Side-chain changes in a minibinder designed against a bacterial DUF1330 protein

The target was a bacterial DUF1330 domain-containing protein, with the sequence: MSSAYIIASVTVTNPEQYEDYRRLSTQAMQVHGAEVCVRGGRVEVLEGDWNPGRTVVLKFPTMEAARAFYESAEYQQAKAARLGAAVMRMVCVEGV

The starting binder had the sequence: DKLKVKILSKMIKIVFAMQIVVIKAELAVKKDKKLDKADKKARLNFLKKQFTALSKIEDALQKAKVKAERKVDKEEAKKKNNHN

Predicted structure:
Amino acid sequence: MSSAYIIASVTVTNPEQYEDYRRLSTQAMQVHGAEVCVRGGRVEVLEGDWNPGRTVVLKFPTMEAARAFYESAEYQQAKAARLGAAVMRMVCVEGV
Amino acid sequence: DKLKVKILSKMIKIVFAMQIVVIKAELAVKKDKKLDKADKKARLNFLKKQFTALSKIEDALQKAKVKAERKVDKEEAKKKNNHN
């Protein structure tokens, strides 16, 4: 079974409100066994005309586990909390 | 300055580990049947404040780490120019 990754690019527009999301999403990660590989570390754009912003990478044992995390009540509560506080671009990617 | 980057990286990991401890405490409070409603609310509010304080510490550590990394990059560029 291949591992899976959730990769997010985040532009925070309301930092105080975004703190609710940070707490609730960390709770969801703990409940659903997400492995935090990257959380807001240094980003260098090597090629392309884009700004990734704050980058988060989460590892899961399977694509199914990653989807279950995203669709979970815990994560959806976190998602609701960030409404209006960030611009989020997120994908789920199967690993090797 | 490479040592400073390593130290800051370790401190950031510790802060995140402390945030995980706070999250586990929140989950335990939510499950505790012996606490009344007001006690749960007070404990959850305290733990929320602790999480936020740790987030601010992490943000400061990340800014310091970026600054230290940029200083290392400049020193390495100077060494390459000195060899040329």

All structures were computed models, and the binding outcomes drawn from them were predictions rather than measurements.

The first candidate, I23H/E26Q/E58F, left predicted binding about unchanged. In the starting binder, Ile23 lay against target Thr26, Gln27 and Gln30, while Glu26 and Glu58 formed salt bridges with target Arg23 and Arg39. The candidate docked differently: His23 and Gln26 hydrogen-bonded to target Asp20, and Phe58 rested on target Gln27 and Val31. This arrangement offered no advantage, and the starting design remained the current lead.

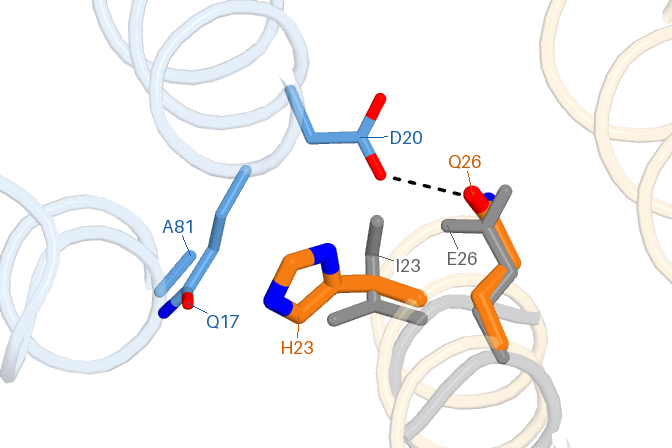
I23H and E26Q near target Gln17, Asp20 and Ala81, with the old binder laid onto the new pose (old side chains gray, new ones orange, target residues blue). Each close-up shows one of several predicted models, with close polar atoms joined by dashes; the discussion ignores those that don't recur across predictions.

I23V/E58D was a better predicted binder and became the current lead. Both mutations shortened a side chain while preserving its chemistry. Val23, in the binder's first helix, still met target Thr26 and Gln27, and Asp58, in the second, kept the salt bridge to target Arg39. Binder Gln19 also gained a hydrogen bond to Arg39. The shorter residues may have let the helices seat more closely, although their contributions could not be separated.

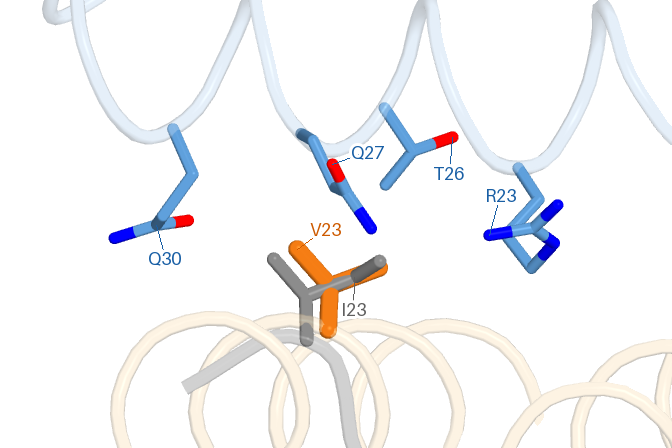
I23V with target Arg23, Thr26, Gln27 and Gln30.

With F16Q/D59E, predicted affinity fell sharply. Binder Phe16 had covered Val36 and Arg39 on a target strand, but glutamine only grazed Arg39. Glu59 failed to reproduce the salt bridge from Asp59 to target Arg22, and binder Gln19 and Asp58 both lost their bonds to Arg39. The ring may have helped position that arginine for its polar partners.

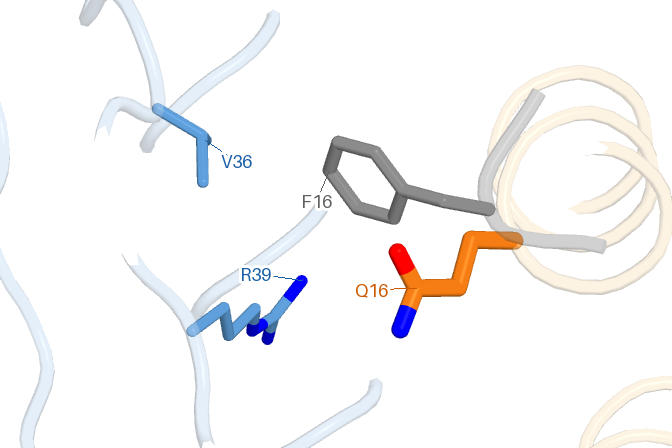
F16Q with target Val36 and Arg39.

F16V/F51L/D73S was a much poorer predicted binder. It removed both Phe16 and Phe51, the binder ring that lay across Arg22, Arg23 and Thr26 of the target helix, along with a marginal contact from Asp73 to target Arg42. No reliable binding arrangement emerged. Valine and leucine are hydrophobic, but probably could not replace the broad faces of two aromatic rings.

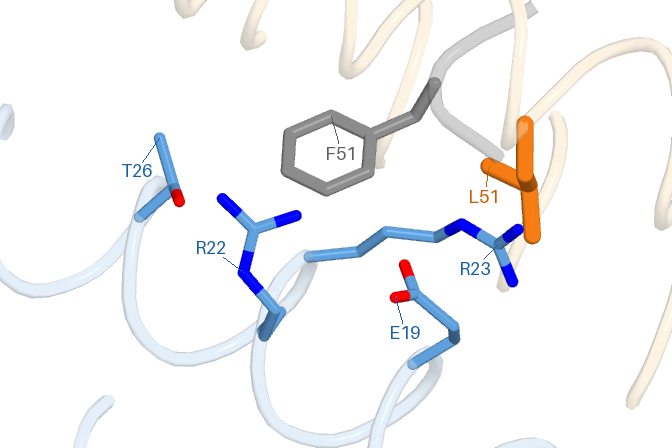
F51L with target Glu19, Arg22, Arg23 and Thr26.

S55Q/D73N was predicted to bind more weakly than the current lead. Binder Ser55 had hydrogen-bonded to target Glu19 and Arg22, whereas Gln55 merely leaned on Arg22. Asn73 lost the slight contact with target Arg42. A short hydroxyl side chain may have suited the spacing at position 55 better than a long amide.

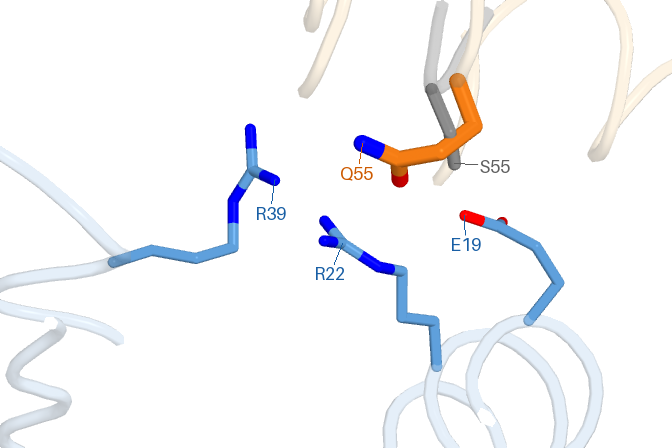
S55Q with target Glu19, Arg22 and Arg39.

Predicted binding was improved by K30H/V66T/R70I, which became the current lead. His30 gave up the hydrogen bond from Lys30 to target Gln27, and binder Glu26 lost its bond to that residue too, while binder Leu27 gained contact with it. On the second helix, Thr66 settled against the target's loop residue Arg42, and Ile70 brushed it. Removing two positive charges may have favored approach to this arginine-rich surface, but no mutation was tested alone.

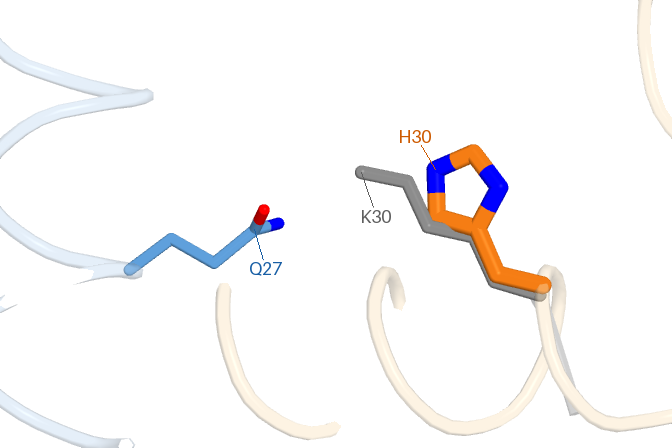
K30H with target Gln27.

F16N/V23T/Q62H was far inferior by the score. Thr23 kept valine's contacts with target Thr26 and Gln27, and His62, like Gln62, only skimmed target Arg39, Gly40 and Gly41. Asn16, however, no longer reached target Val36 or Arg39. The hydrogen bond from binder Gln19 and the packing of binder Leu27 also disappeared, outweighing any benefit from new contacts by Ile20 and Glu26. Loss of the ring was the likeliest cause.

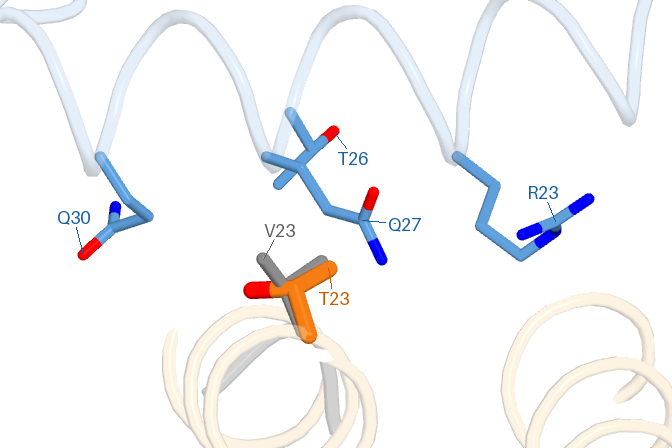
V23T with target Arg23, Thr26, Gln27 and Gln30.

For F16Y/D58E, predicted binding was essentially unchanged, and the current lead was retained. Tyr16 covered target Val36 and Arg39 as phenylalanine had, and Glu58 kept both salt bridges that Asp58 by then made, to target Arg22 and Arg39. Preserving the ring and the negative charge appeared sufficient, even with an added hydroxyl and a longer acid.

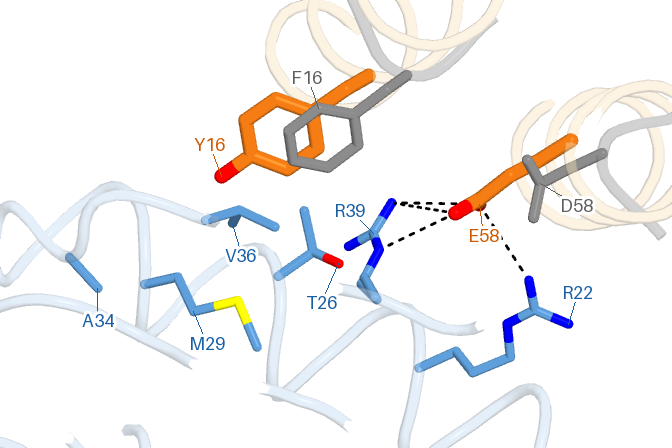
F16Y and D58E with target Arg22, Thr26, Met29, Ala34, Val36 and Arg39.

E26K/K48H was neither a better nor a poorer predicted binder. Binder Glu26 had paired with target Arg23, and Lys48 had lain against that arginine despite their like charges. The candidate adopted another orientation, with Lys26 bonding to target Gln17, Asp20 and the Ala81 backbone, and His48 engaging target Glu16 and Asp20. The reversed charge had found an acidic partner, but the mutations were not kept.

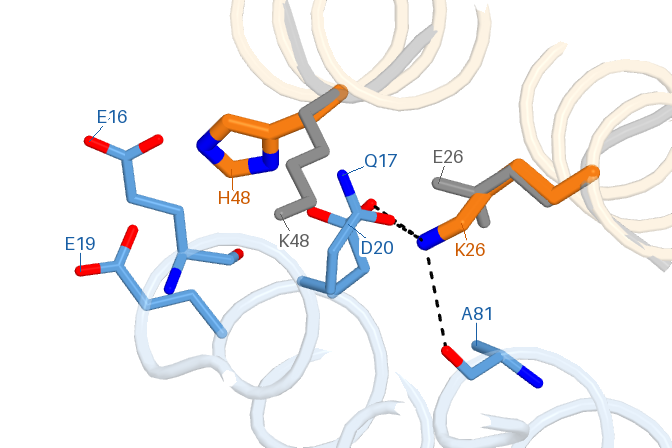
K48H and E26K near target Glu16, Gln17, Glu19, Asp20 and Ala81, with the old binder laid onto the new pose.

Q19Y/F51Y greatly reduced predicted binding. Binder Gln19 had hydrogen-bonded to target Arg39, and Phe51 had rested on target Arg22, Arg23 and Thr26, but the candidate could not be placed with confidence. There may have been no room for a hydroxyl at position 51, or for a bulky ring at position 19.

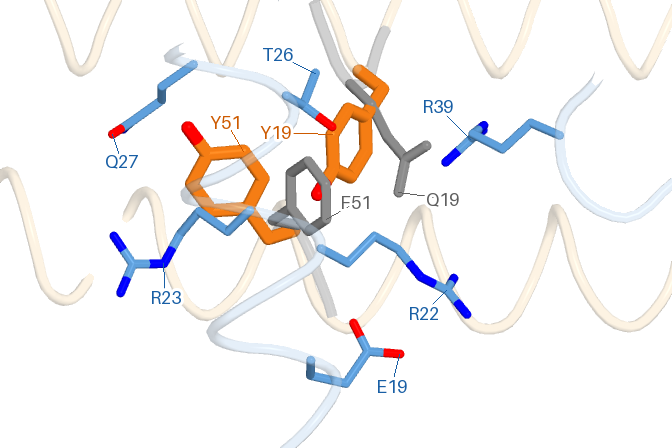
F51Y and Q19Y with target Glu19, Arg22, Arg23, Thr26, Gln27 and Arg39.

F51I/S55A was also predicted to bind far more weakly. These binder positions lay one helical turn apart, so the mutations removed the ring on the target helix together with the neighboring hydroxyl that bonded to target Glu19. The modeled placement was again unreliable. Branched isoleucine is probably a poor substitute for a flat ring against arginine side chains.

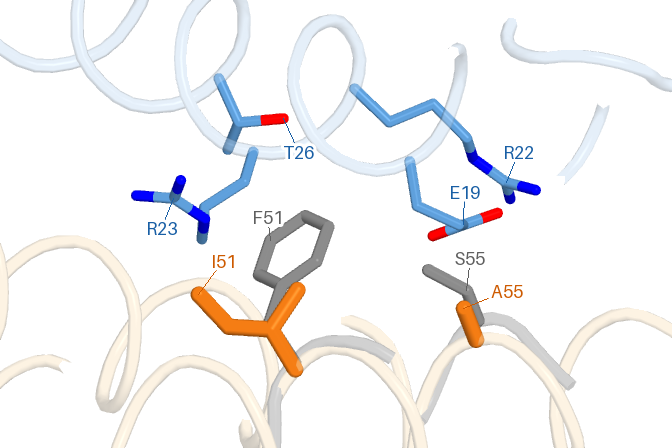
F51I and S55A with target Glu19, Arg22, Arg23 and Thr26, the variant laid onto the earlier design's pose.

V23A/E26R/D58N caused a large decrease in predicted affinity, and no dependable complex was obtained. Alanine trimmed the side chain that had met target Thr26 and Gln27, arginine replaced the acidic partner of target Arg23, and asparagine neutralized the partner of target Arg22 and Arg39. The combined loss of packing and charge complementarity was a plausible explanation.

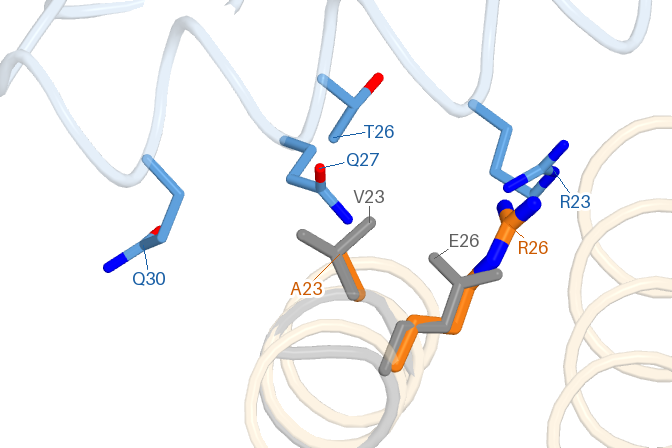
V23A and E26R with target Arg23, Thr26, Gln27 and Gln30, the variant laid onto the earlier design's pose.

K13D/K63A was superior by the score and took over as the current lead. Neither position contacted the target consistently, before or after. Binder Ile20 gained contact with target Gln30 as binder Lys24 lost it, and the bonds from binder Gln19 to target Arg39 and from Glu69 to target Arg42 disappeared. These contacts did not explain the gain, although a less positive binder might face less repulsion from the target's arginines.

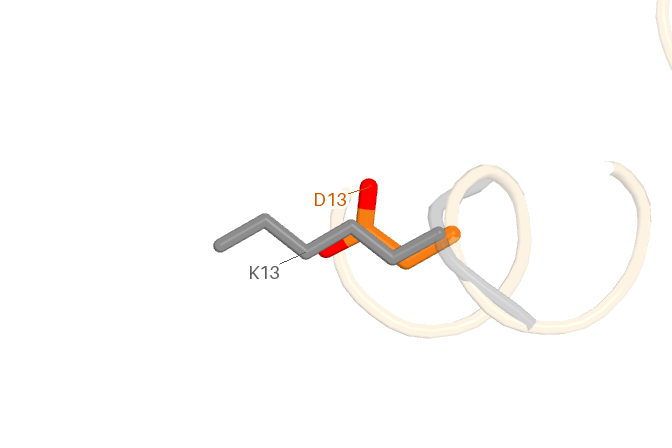
K13D, with no target residue close enough to be drawn.

F16A/L27Y was a far poorer predicted binder. Ala16 left target Val36 and Arg39 uncovered, and Tyr27 only grazed target Gln27, where leucine had fitted against both Gln27 and Val31. Binder Asp58 lost both salt bridges, and Gln62 lost a hydrogen bond to the target Arg39 backbone. As with F16Q, removal of the ring coincided with disruption of nearby polar contacts.

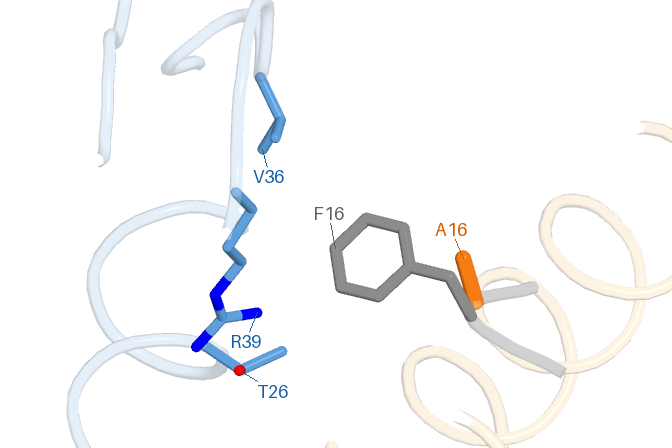
F16A with target Thr26, Val36 and Arg39.

Predicted affinity decreased with E26D/I70Q. Asp26 kept the hydrogen bond to target Gln27 that Glu26 made in the current lead, but lost the packing and salt bridge with target Arg23. Gln70 no longer brushed target Arg42, and binder Gln62 lost its backbone bond. Aspartate carried the same charge but was apparently too short to serve both partners.

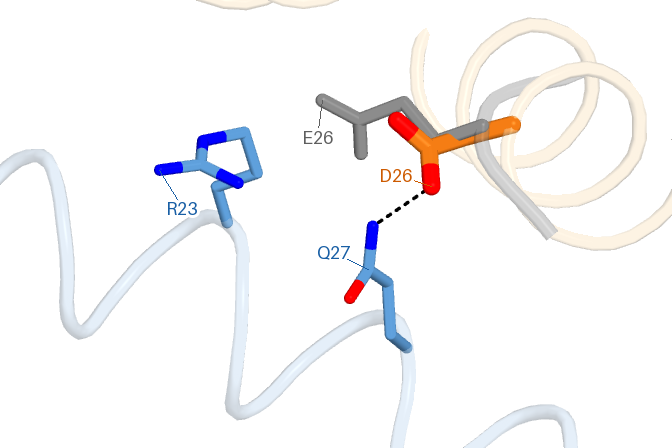
E26D with target Arg23 and Gln27.

E26V/L27F was predicted to bind much more weakly. Phe27 preserved leucine's contacts with target Gln27 and Val31, but Val26 lost Arg23 and scarcely reached Gln27. Binder Asp58 also lost its salt bridge to target Arg22, and Asp73 approached the like-charged target Glu44. The contacts pointed toward the missing glutamate, although the larger ring could have shifted the binder.

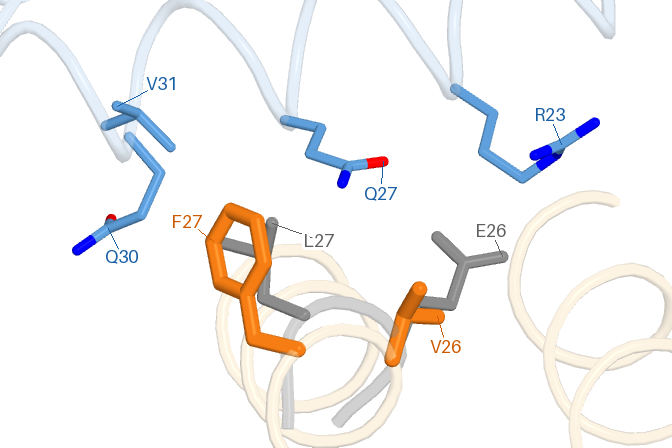
L27F and E26V with target Arg23, Gln27, Gln30 and Val31.

With F16E/D58E, predicted binding was strongly reduced. Glu16 made no lasting contact, despite the positive charge of target Arg39. Glu58 held target Arg22 but not Arg39, and binder Gln62 exchanged its backbone hydrogen bond for contact with target Gly40. Because D58E had been tolerated alongside Tyr16, the loss was most plausibly due to F16E.

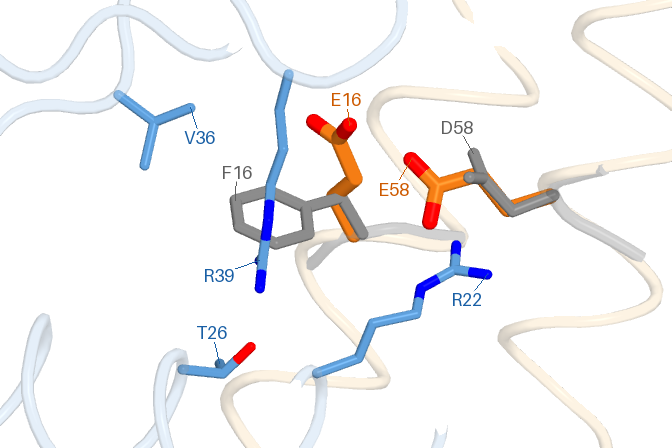
D58E and F16E with target Arg22, Thr26, Val36 and Arg39.

L27K/T52L/E69D was inferior by the score. Lys27 made only glancing contact with target Gln27 and Val31, and the shorter Asp69 largely withdrew from target Arg42. New packing by binder Leu52 on target Glu19 and by Lys24 on target Gln30 did not compensate. A charged lysine was probably ill suited to the nonpolar surface of Val31.

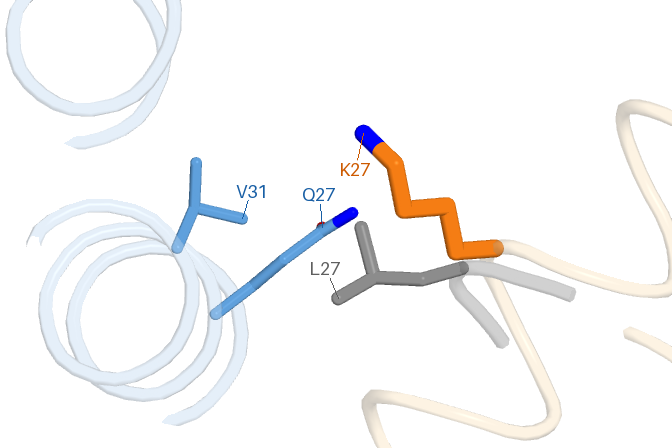
L27K with target Gln27 and Val31.

The best design overall therefore carried K13D/I23V/K30H/E58D/K63A/V66T/R70I. It was a far better predicted binder than the starting design, with a confidently modeled interface.

Its sequence was: DKLKVKILSKMIDIVFAMQIVVVKAELAVHKDKKLDKADKKARLNFLKKQFTALSKIDDALQAAKTKAEIKVDKEEAKKKNNHN

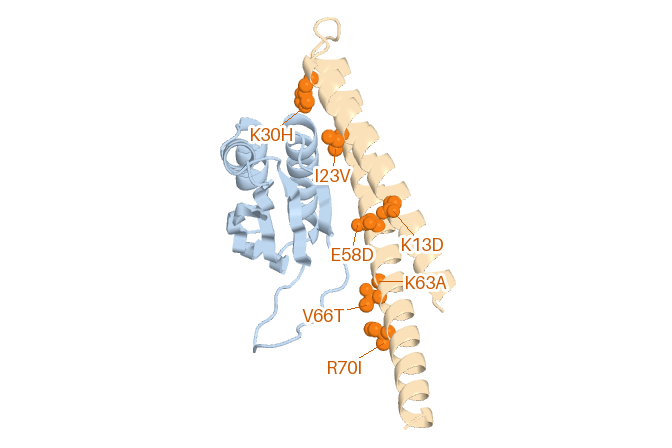
The final complex, with the target pale blue, the binder pale orange and side chains differing from the start shown as orange spheres.

Taken together, the predictions favored aromatic and aliphatic packing flanked by acids that met the target's arginines. Binder position 16 called for a ring, phenylalanine or tyrosine, over target Val36 and Arg39, and position 51 for phenylalanine across target Arg22, Arg23 and Thr26. Binder Ile20, Val23 and Leu27 extended the packing along target Thr26, Gln27, Gln30 and Val31. Among the polar binder residues, Glu26 had the length to reach target Arg23, an acid at 58 bridged Arg22 and Arg39, and Asp59 also paired with Arg22. Binder Ser55 bonded to target Glu19 and Gln62 to the Arg39 backbone, while Glu69 and Asp73 met target Arg42.

The predictions disfavored nonaromatic residues at binder position 16, any tested replacement of Phe51, Ser55 or Leu27, and shortening of Glu26, although every such mutation came with others. They favored trimming positive charge around the interface, even at positions that did not touch the target.